Design review of an antibody Fv against neocarzinostatin

The starting design is an antibody Fv that sits over a loop of neocarzinostatin, with both chains touching the loop and the heavy chain reaching across to a nearby strand. None of the binders here has been made or assayed, so all structures and binding effects are predictions.

Target sequence: MQRNSVRALCVLGGATAVATALAFPQIAAASPSPSISATPSTGLTDGTVVTATVNGFTAGGTVQVSECAIPSAGLIVCDKSQVARITTDATGSASTTVTARKSFTGYTLDGTQWGPVDCPTVPGGCLIGAVDQPVTVHVGVPISFQ

Starting design: VH: EVQLVESGGGLVQPGGSLRLSCAASGFTLDGYNIHWVRQAPGKGLEWVGWIVALTKVIDYADSVKGRFTISADTSKNTAYLQMNSLRAEDTAVYYCARINEITSYWGQGTLVTVSS VL: DIQMTQSPSSLSASVGDRVTITCRASQDINIWLAWYQQKPGKAPKLLIYSASRLQSGVPSRFSGSGSGTDFTLTISSLQPEDFATYYCQQYDDNRATFGQGTKVEIK

Backbone model:
Amino acid sequence: MQRNSVRALCVLGGATAVATALAFPQIAAASPSPSISATPSTGLTDGTVVTATVNGFTAGGTVQVSECAIPSAGLIVCDKSQVARITTDATGSASTTVTARKSFTGYTLDGTQWGPVDCPTVPGGCLIGAVDQPVTVHVGVPISFQ
Amino acid sequence: EVQLVESGGGLVQPGGSLRLSCAASGFTLDGYNIHWVRQAPGKGLEWVGWIVALTKVIDYADSVKGRFTISADTSKNTAYLQMNSLRAEDTAVYYCARINEITSYWGQGTLVTVSS
Amino acid sequence: DIQMTQSPSSLSASVGDRVTITCRASQDINIWLAWYQQKPGKAPKLLIYSASRLQSGVPSRFSGSGSGTDFTLTISSLQPEDFATYYCQQYDDNRATFGQGTKVEIK
């Protein structure tokens, strides 16, 4: 769905007011949804530097970006050794780099050590993830290694 | 605001089919775990299955494997539960939920009644 | 499948009582256990994650403990809004199984 705001503004005047419907109601845009992209995201080797771009976060807010995985049904675990801590601009956007590793020690979002992640074998592979502070939003983009 | 809204529940005969929808708003499904959980009247919660929409990792409870299919359409920001070969014991309120280790968001649930 | 067994199935208590609910896993699930509260007609609400970590906005009278196979939810001083059904849920594997629930009723 488009992220447009819906504004049903009708300005009526005179007998031909509708030609003014031409006052097309602007569809009101919803607030942008947080998102992340990563380049490159495929064909990676251990140690490839990935550029991560986040959008749609709270403007001026703090975002943490790192490599993550989903090893089980209720867990998201991330590499704490290479967390990028960034501040979004006036539009809620920012870019940073993350060094992608084929394996890392995974930590839960609350900081508890989970254990070793092996990207080639973890269900669904690894991803570059971003979370706001305090955590209300988590987004991710998959990455794949040769 | 994060919301999940289930729809598609209703009355169906044994052996029939239904497709439930879980429409997400306030977030994109990509990279999230979406769970289906059901609750028979007066009974406890029973996990049905899950999908990571972006990676398409999927798993099911043994009680529904082979009869139910979970999918997602990221362009519609919606997850689905296709239920086939329905039985009386499938009668329940069906929830979809976005769960990780530190947050959970649940829909309101949709009732499926399997009865002749 | 990992089986989760709760005790008791139900209990009656008064406002101000200390309430303890237990959950046993059929195998070692480390600390990957959550506790949920559910009131009639409502979706479940997460209370405790990682066995002992309190979810944001949950009152400090709730606490969780345990690791491995044996886990406990404690409500230190029961309040009127705490009369509900409580579920444990494991998330150590790809199948997020729930316990059968414990109904906490007003005495």

Heavy- and light-chain residues carry the prefixes H: and L:, and target residues have none. Numbering is sequential along each chain, not by an antibody scheme.

The central target loop runs from Ile70 to Ile76. H:Asn33, H:His35, H:Glu101 and L:Asp93 hydrogen-bond to its backbone, while H:Trp50 and L:Tyr91 lie against it. On one flank, H:Tyr32 and H:Leu54 meet the strand from His138 to Pro142. On the other, H:Ile102 touches Leu109, L:Trp32 rests on Thr108 and Trp114, and L:Arg53 forms a salt bridge with Asp110.

Mutant 1 combines H:His35→Tyr, H:Trp50→Leu and L:Ala96→Met. The histidine hydrogen-bonds to the Ala73 backbone, the tryptophan covers Ile70, Ser72 and Ala73, and L:Ala96 grazes Ala73. Predicted binding is far weaker than for the starting design. No reliable pose emerges, so the new contacts are unknown. Larger side chains may crowd Ala73 while leucine removes a broad packing surface.

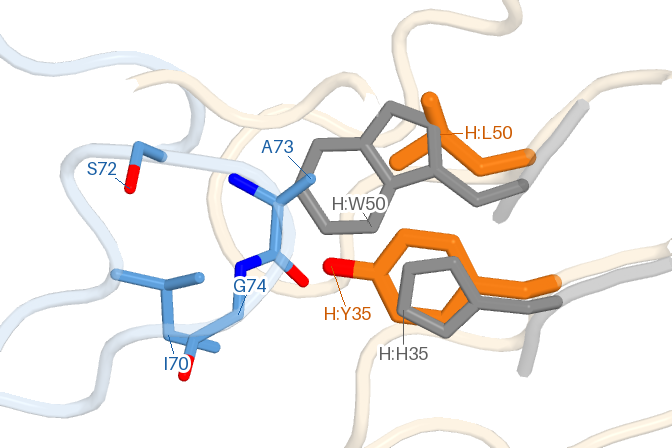
H:Trp50→Leu and H:His35→Tyr are overlaid on the earlier pose, with old side chains gray, new ones orange, and target residues Ile70, Ser72, Ala73 and Gly74 blue. Throughout, dashed lines are the polar contacts of just the one model drawn; only those that persist from model to model count as bonds in the text.

Mutant 2 carries H:Val57→Pro, H:Ile102→Asn and L:Ala96→His. The valine rests on Pro123, the isoleucine on Leu109 and Val135, and the alanine just reaches Ala73. It ranks far below the starting design and cannot be placed with confidence. A polar group on a hydrophobic patch, a backbone constrained by proline, or bulk near Ala73 could each be responsible.

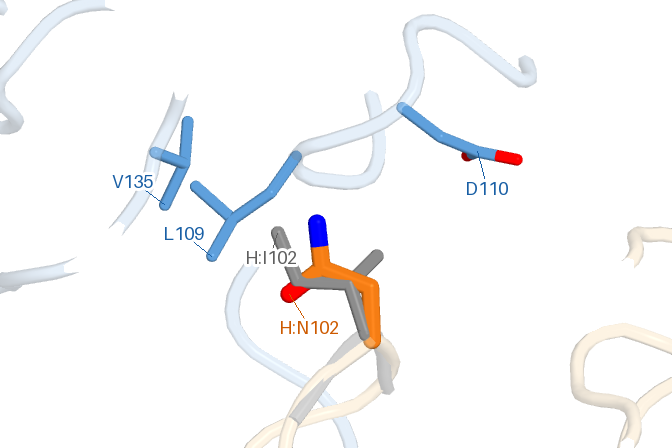
H:Ile102→Asn is overlaid on the earlier pose beside Leu109, Asp110 and Val135.

Mutant 3 makes H:Leu54→Ser, H:Glu101→Asp and L:Tyr91→Trp. The leucine touches Val141 and Pro142, the glutamate hydrogen-bonds to the backbones of Gly74, Ile76 and Leu109, and the tyrosine lies on Gly74 and Leu75. Predicted affinity decreases sharply, and the starting design stays. With no dependable pose, lost packing on the strand, a misplaced carboxylate and an oversized ring are only possible explanations.

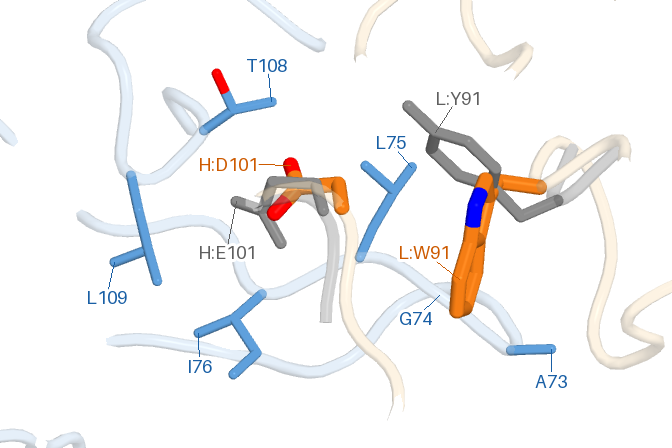
H:Glu101→Asp and L:Tyr91→Trp are overlaid on the earlier pose near Ala73 through Ile76, Thr108 and Leu109.

Mutant 4 brings together H:Gly31→Ile, H:Glu101→Asn and L:Asp93→Asn. The glycine scarcely meets Ile70 and His138, the glutamate bridges the central loop and Leu109, and the aspartate pairs backbone to backbone with Ala73. Predicted affinity increases greatly, making this the best design so far. H:Ile31 now nestles against Ile76, Leu127, His138 and Val139. H:Asn101 keeps the bonds to Gly74 and Ile76 but not Leu109, and L:Asn93 keeps its bond to Ala73, although H:Asn33 and H:His35 lose theirs. Filling a largely hydrophobic patch plausibly drives the gain, but removing negative charge may also help.

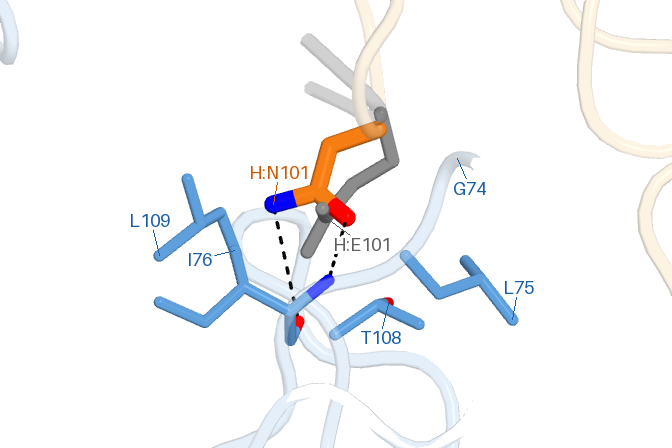
H:Glu101→Asn is shown with Gly74, Leu75, Ile76, Thr108 and Leu109.

Mutant 5 introduces H:Leu54→Phe, H:Asn101→Ser and L:Asp92→Ala. The leucine lies along Gly140 to Pro142, the asparagine packs against Leu75, Ile76 and Leu109, and the aspartate brushes Ser72. It ranks far worse than mutant 4 and is dropped. H:Ser101 retains only the backbone bond to Gly74. H:Phe54 reaches Leu127 as H:Ile31 loses it, and L:Ala92 stays marginal. Serine may be too small to fill its site, though its effect is not isolated.

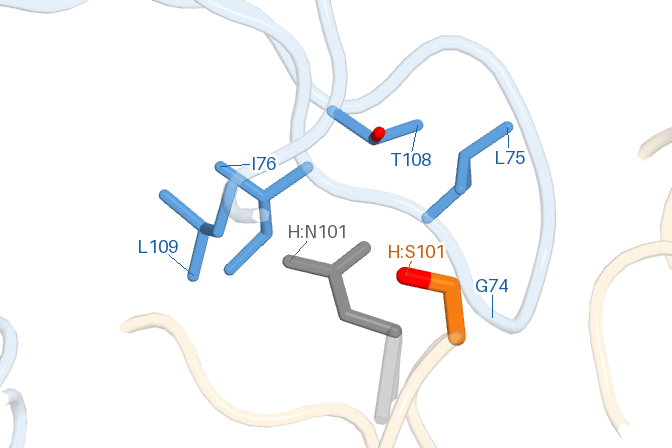
H:Asn101→Ser is shown with Gly74, Leu75, Ile76, Thr108 and Leu109.

Mutant 6 has the single mutation H:Asn33→Gln, at a residue that now only skims Ile70 and Ser72 through Leu75. Predicted binding is stronger than for mutant 4, and the mutation is kept. Glutamine hydrogen-bonds to the backbones of Ser72, Gly74 and Leu75 and packs against Ala73 and Gly74. Its extra methylene appears to bring the amide, which can both donate and accept hydrogen bonds, within reach of the loop's main chain.

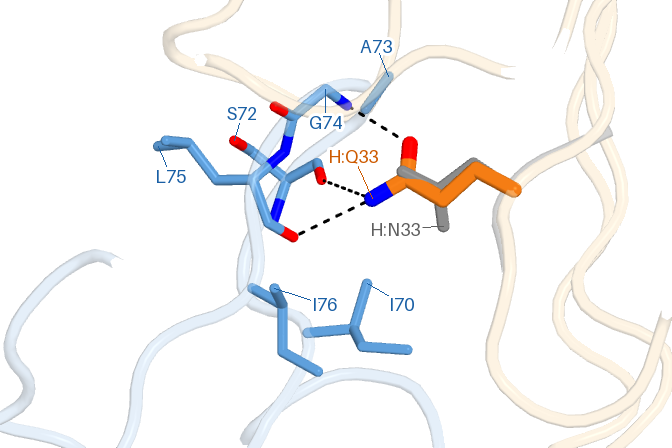
H:Asn33→Gln is shown beside Ile70 and Ser72 through Ile76.

Mutant 7 makes L:Asp92→Asn, where the aspartate lightly touches Ser72. It ranks about level with mutant 6, which remains the best design so far. The asparagine is just as peripheral, suggesting that the charge here matters little.

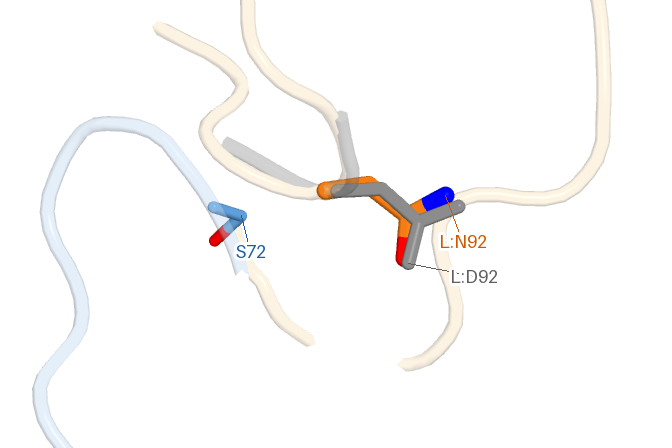
L:Asp92→Asn is shown beside Ser72.

Mutant 8 combines H:Asp30→Asn, L:Tyr91→Val and L:Asp92→Asn. H:Asp30 grazes Val139 and Gly140, and L:Asp92 grazes Ser72. The tyrosine lies on Gly74 and Leu75 and bonds to Ser72 through its own backbone. The set is predicted to be helpful relative to mutant 6, and all three mutations carry forward. H:Asn30 packs against Val139 and hydrogen-bonds to the Gly140 backbone. L:Val91 keeps the tyrosine's contacts and adds Ala73, while L:Asn92 only brushes Ser72 and Trp114. Since L:Asp92→Asn alone is neutral, the gain probably comes from one or both of the others.

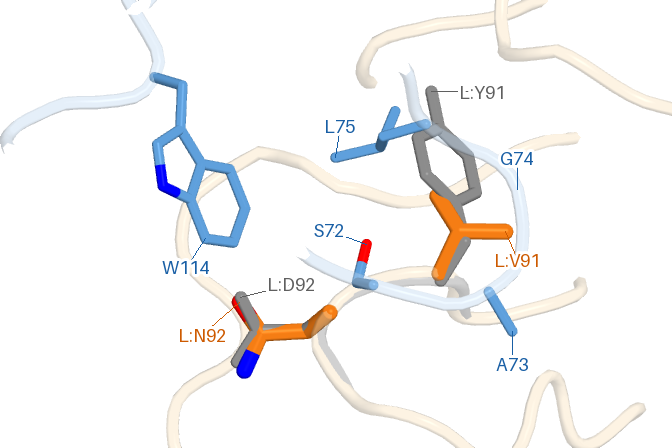
L:Tyr91→Val and L:Asp92→Asn are shown with Ser72 through Leu75 and Trp114.

Mutant 9 carries H:Asn30→Leu, L:Arg53→His and L:Ala96→Tyr. The asparagine bonds to Gly140, the arginine pairs with Asp110, and the alanine sits at the edge of Ala73. Predicted binding is far weaker than for mutant 8, and no trustworthy pose is found. A leucine side chain cannot hydrogen-bond, and histidine is shorter than arginine and mostly uncharged. Every enlargement of L:Ala96 so far also accompanies an uncertain pose, which suggests limited room, although other mutations are always present.

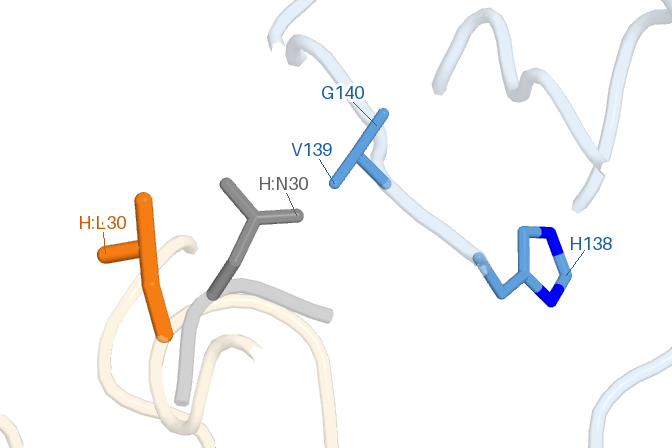
H:Asn30→Leu is overlaid on the earlier pose beside His138, Val139 and Gly140.

Mutant 10 makes H:Gln33→Met, H:His35→Asn and H:Ile99→Val. The glutamine bonds to the central loop's backbone, the histidine rests on Ala73, and the isoleucine just reaches Gly74. Predicted affinity decreases, so mutant 8 stays. H:Met33 still packs against Ala73 and Gly74 but makes no hydrogen bonds. H:Asn35 has no stable contact, H:Val99 remains marginal, and H:Trp50 loses its packing on the loop. Both the missing amide and the looser packing probably contribute.

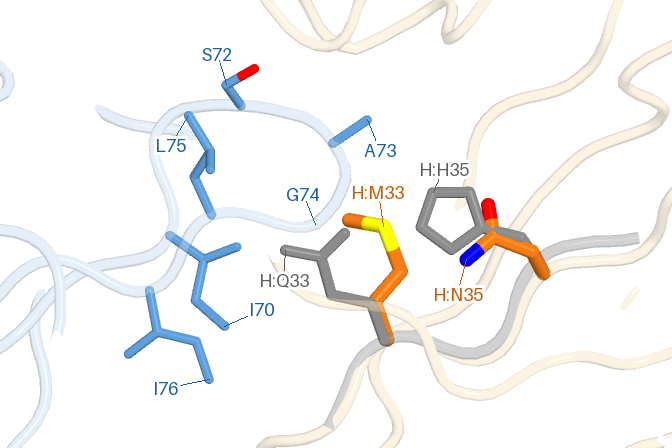
H:Gln33→Met and H:His35→Asn are shown with Ile70 and Ser72 through Ile76.

Mutant 11 has L:Tyr49→Gln, at a framework residue in slight contact with Asp110. The mutation is predicted to be harmless but no advance on mutant 8, and it is not kept. Glutamine hydrogen-bonds to Asp110, and L:Arg53 gains packing on the same residue. These added contacts do not explain the unchanged rank; the new bond may merely replace one to water.

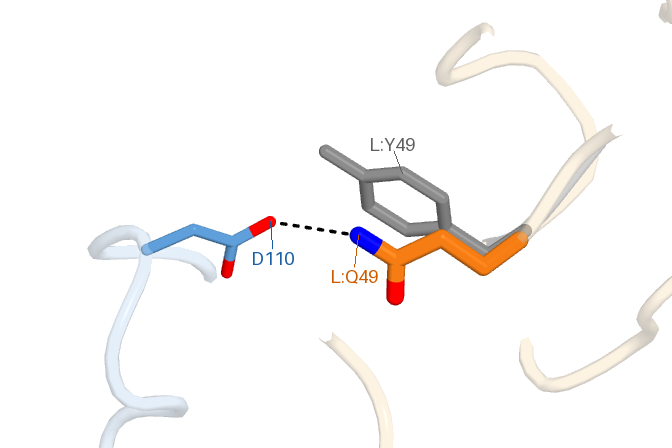
L:Tyr49→Gln is shown beside Asp110.

Mutant 12 joins H:Ile31→Leu, L:Val91→Tyr and L:Asn92→Gln. The isoleucine touches Ile76, Leu127, His138 and Val139, the valine lies along Ala73 to Leu75, and the asparagine skims Ser72 and Trp114. Predicted affinity is essentially unchanged, and mutant 8 stands. H:Leu31 gives up only Leu127, L:Tyr91 gives up Ala73, and L:Gln92 stays peripheral, while L:Trp32 loses Gln113. Restoring tyrosine at no evident cost hints that H:Asn30 matters more than L:Val91 in mutant 8.

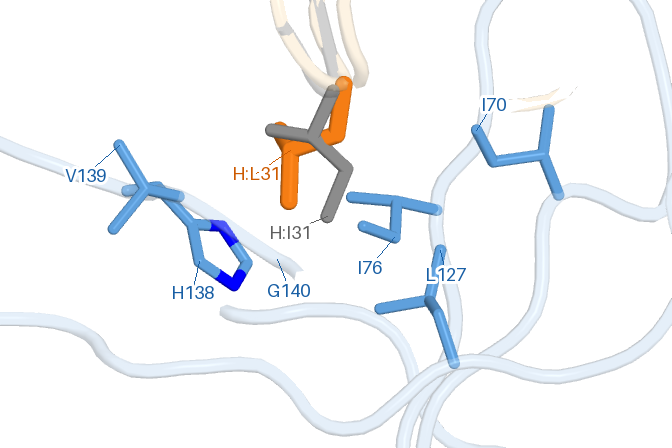
H:Ile31→Leu is shown with Ile70, Ile76, Leu127 and His138 through Gly140.

Mutant 13 introduces H:Thr28→Asp, H:Tyr32→Asn and L:Ile31→Phe. The threonine grazes Ser33 and Val139, the tyrosine packs against His138 and bonds to its backbone, and the isoleucine brushes Thr112. It ranks about the same as mutant 8 and is set aside. H:Asn32 keeps the bond without the packing, L:Phe31 settles on Thr112, and H:Asp28 stays at the rim. H:Arg98 gains a bond to the Thr136 backbone, and H:Ile31 trades Ile76 for Gly140. Small gains and losses may cancel.

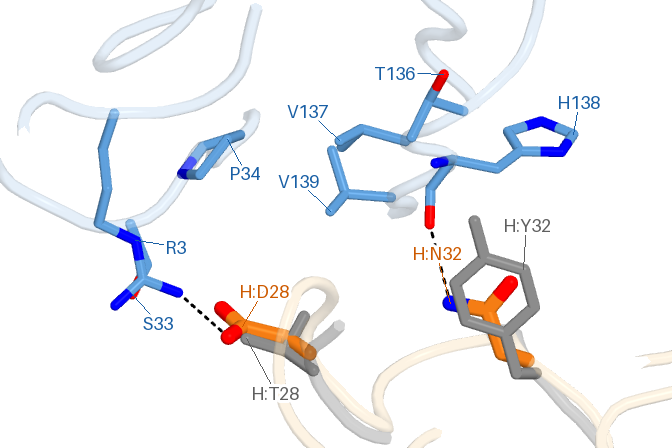
H:Tyr32→Asn and H:Thr28→Asp are shown with Ser33, Pro34 and Thr136 through Val139.

Mutant 14 carries H:Leu54→Phe, H:Asn101→Gln and L:Tyr49→Phe. The leucine touches Gly140 and Pro142, the asparagine meets Gly74 and Leu75, and the tyrosine skims Asp110. Predicted binding holds steady, leaving mutant 8 in place. H:Gln101 keeps the asparagine's contacts, adds Thr108 and hydrogen-bonds to Asp110, against which L:Phe49 now packs. H:Phe54 retains only Pro142, and H:Ile31 again exchanges Ile76 for Gly140. The tolerance of H:Phe54 here makes H:Ser101 the likelier cause of the drop in mutant 5.

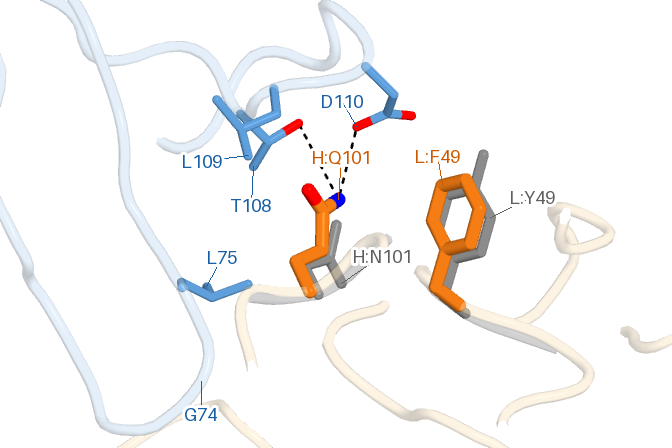
H:Asn101→Gln and L:Tyr49→Phe are shown with Gly74, Leu75 and Thr108 through Asp110.

Mutant 15 combines H:Trp50→Tyr, L:Asn92→Gln and L:Arg95→Lys. The tryptophan covers Ile70, Ser72 and Ala73, the asparagine brushes Ser72 and Trp114, and the arginine just reaches Ala73. It ranks neither clearly higher nor lower than mutant 8 and is not adopted. H:Tyr50 keeps only Ala73, both new light-chain residues stay marginal, and L:Trp32 loses Gln113. H:Gln33 picks up Ile70, perhaps compensating for the smaller ring.

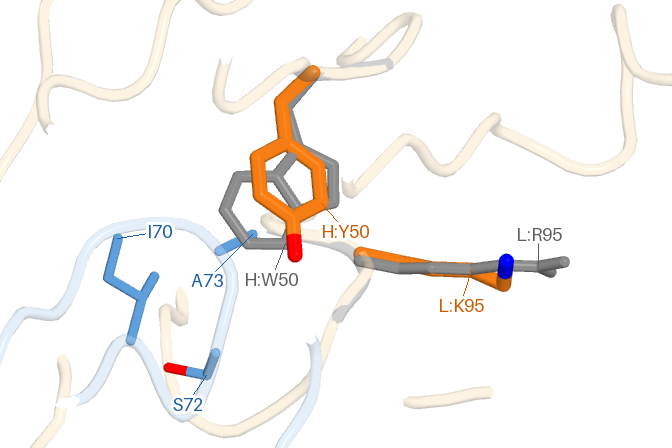
H:Trp50→Tyr and L:Arg95→Lys are shown with Ile70, Ser72 and Ala73.

The best design overall is mutant 8, which ranks far higher than the start and has a confidently predicted interface. It carries H:Asp30→Asn, H:Gly31→Ile, H:Asn33→Gln, H:Glu101→Asn, L:Tyr91→Val, L:Asp92→Asn and L:Asp93→Asn.

Final design: VH: EVQLVESGGGLVQPGGSLRLSCAASGFTLNIYQIHWVRQAPGKGLEWVGWIVALTKVIDYADSVKGRFTISADTSKNTAYLQMNSLRAEDTAVYYCARINNITSYWGQGTLVTVSS VL: DIQMTQSPSSLSASVGDRVTITCRASQDINIWLAWYQQKPGKAPKLLIYSASRLQSGVPSRFSGSGSGTDFTLTISSLQPEDFATYYCQQVNNNRATFGQGTKVEIK

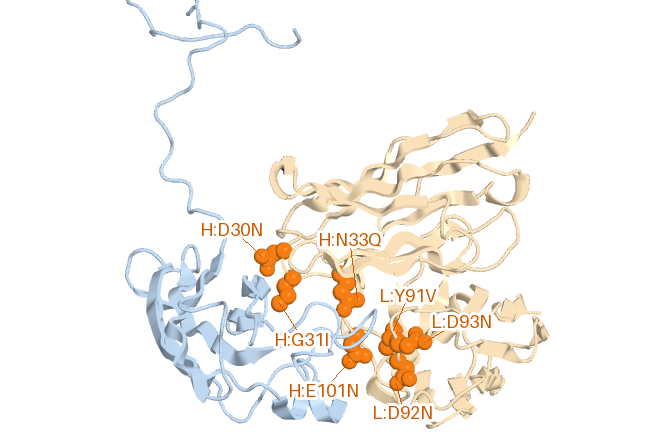
The whole final complex is shown with the target pale blue, the binder pale orange, and side chains that differ from the start as orange spheres.

The predictions favor a binder that hydrogen-bonds to the target's backbone from Ser72 to Leu75 and covers the hydrophobic surface alongside. Glutamine at H:33 has the clearest support, as the only gain traced to a single mutation. Evidence from combined mutations favors isoleucine or leucine at H:31, asparagine at H:30 facing Gly140, and asparagine or glutamine at H:101 to pack against Leu75. The better-ranked designs also keep H:His35 and an aromatic H:50 on Ala73, backbone hydrogen bonds from L:91 and L:93, hydrophobic side chains at H:54 and H:102, L:Trp32 on Trp114, and L:Arg53 opposite Asp110.

The predictions show little to gain from the substitutions tried at H:28, L:31, L:49, L:92 and L:95. They disfavor designs that put bulk at L:96, place serine or aspartate at H:101, replace H:His35, make H:54 or H:102 polar, or give up the amides at H:30 and H:33. Each of these warnings comes from mutations made in combination, so each marks a likely risk rather than an isolated cause.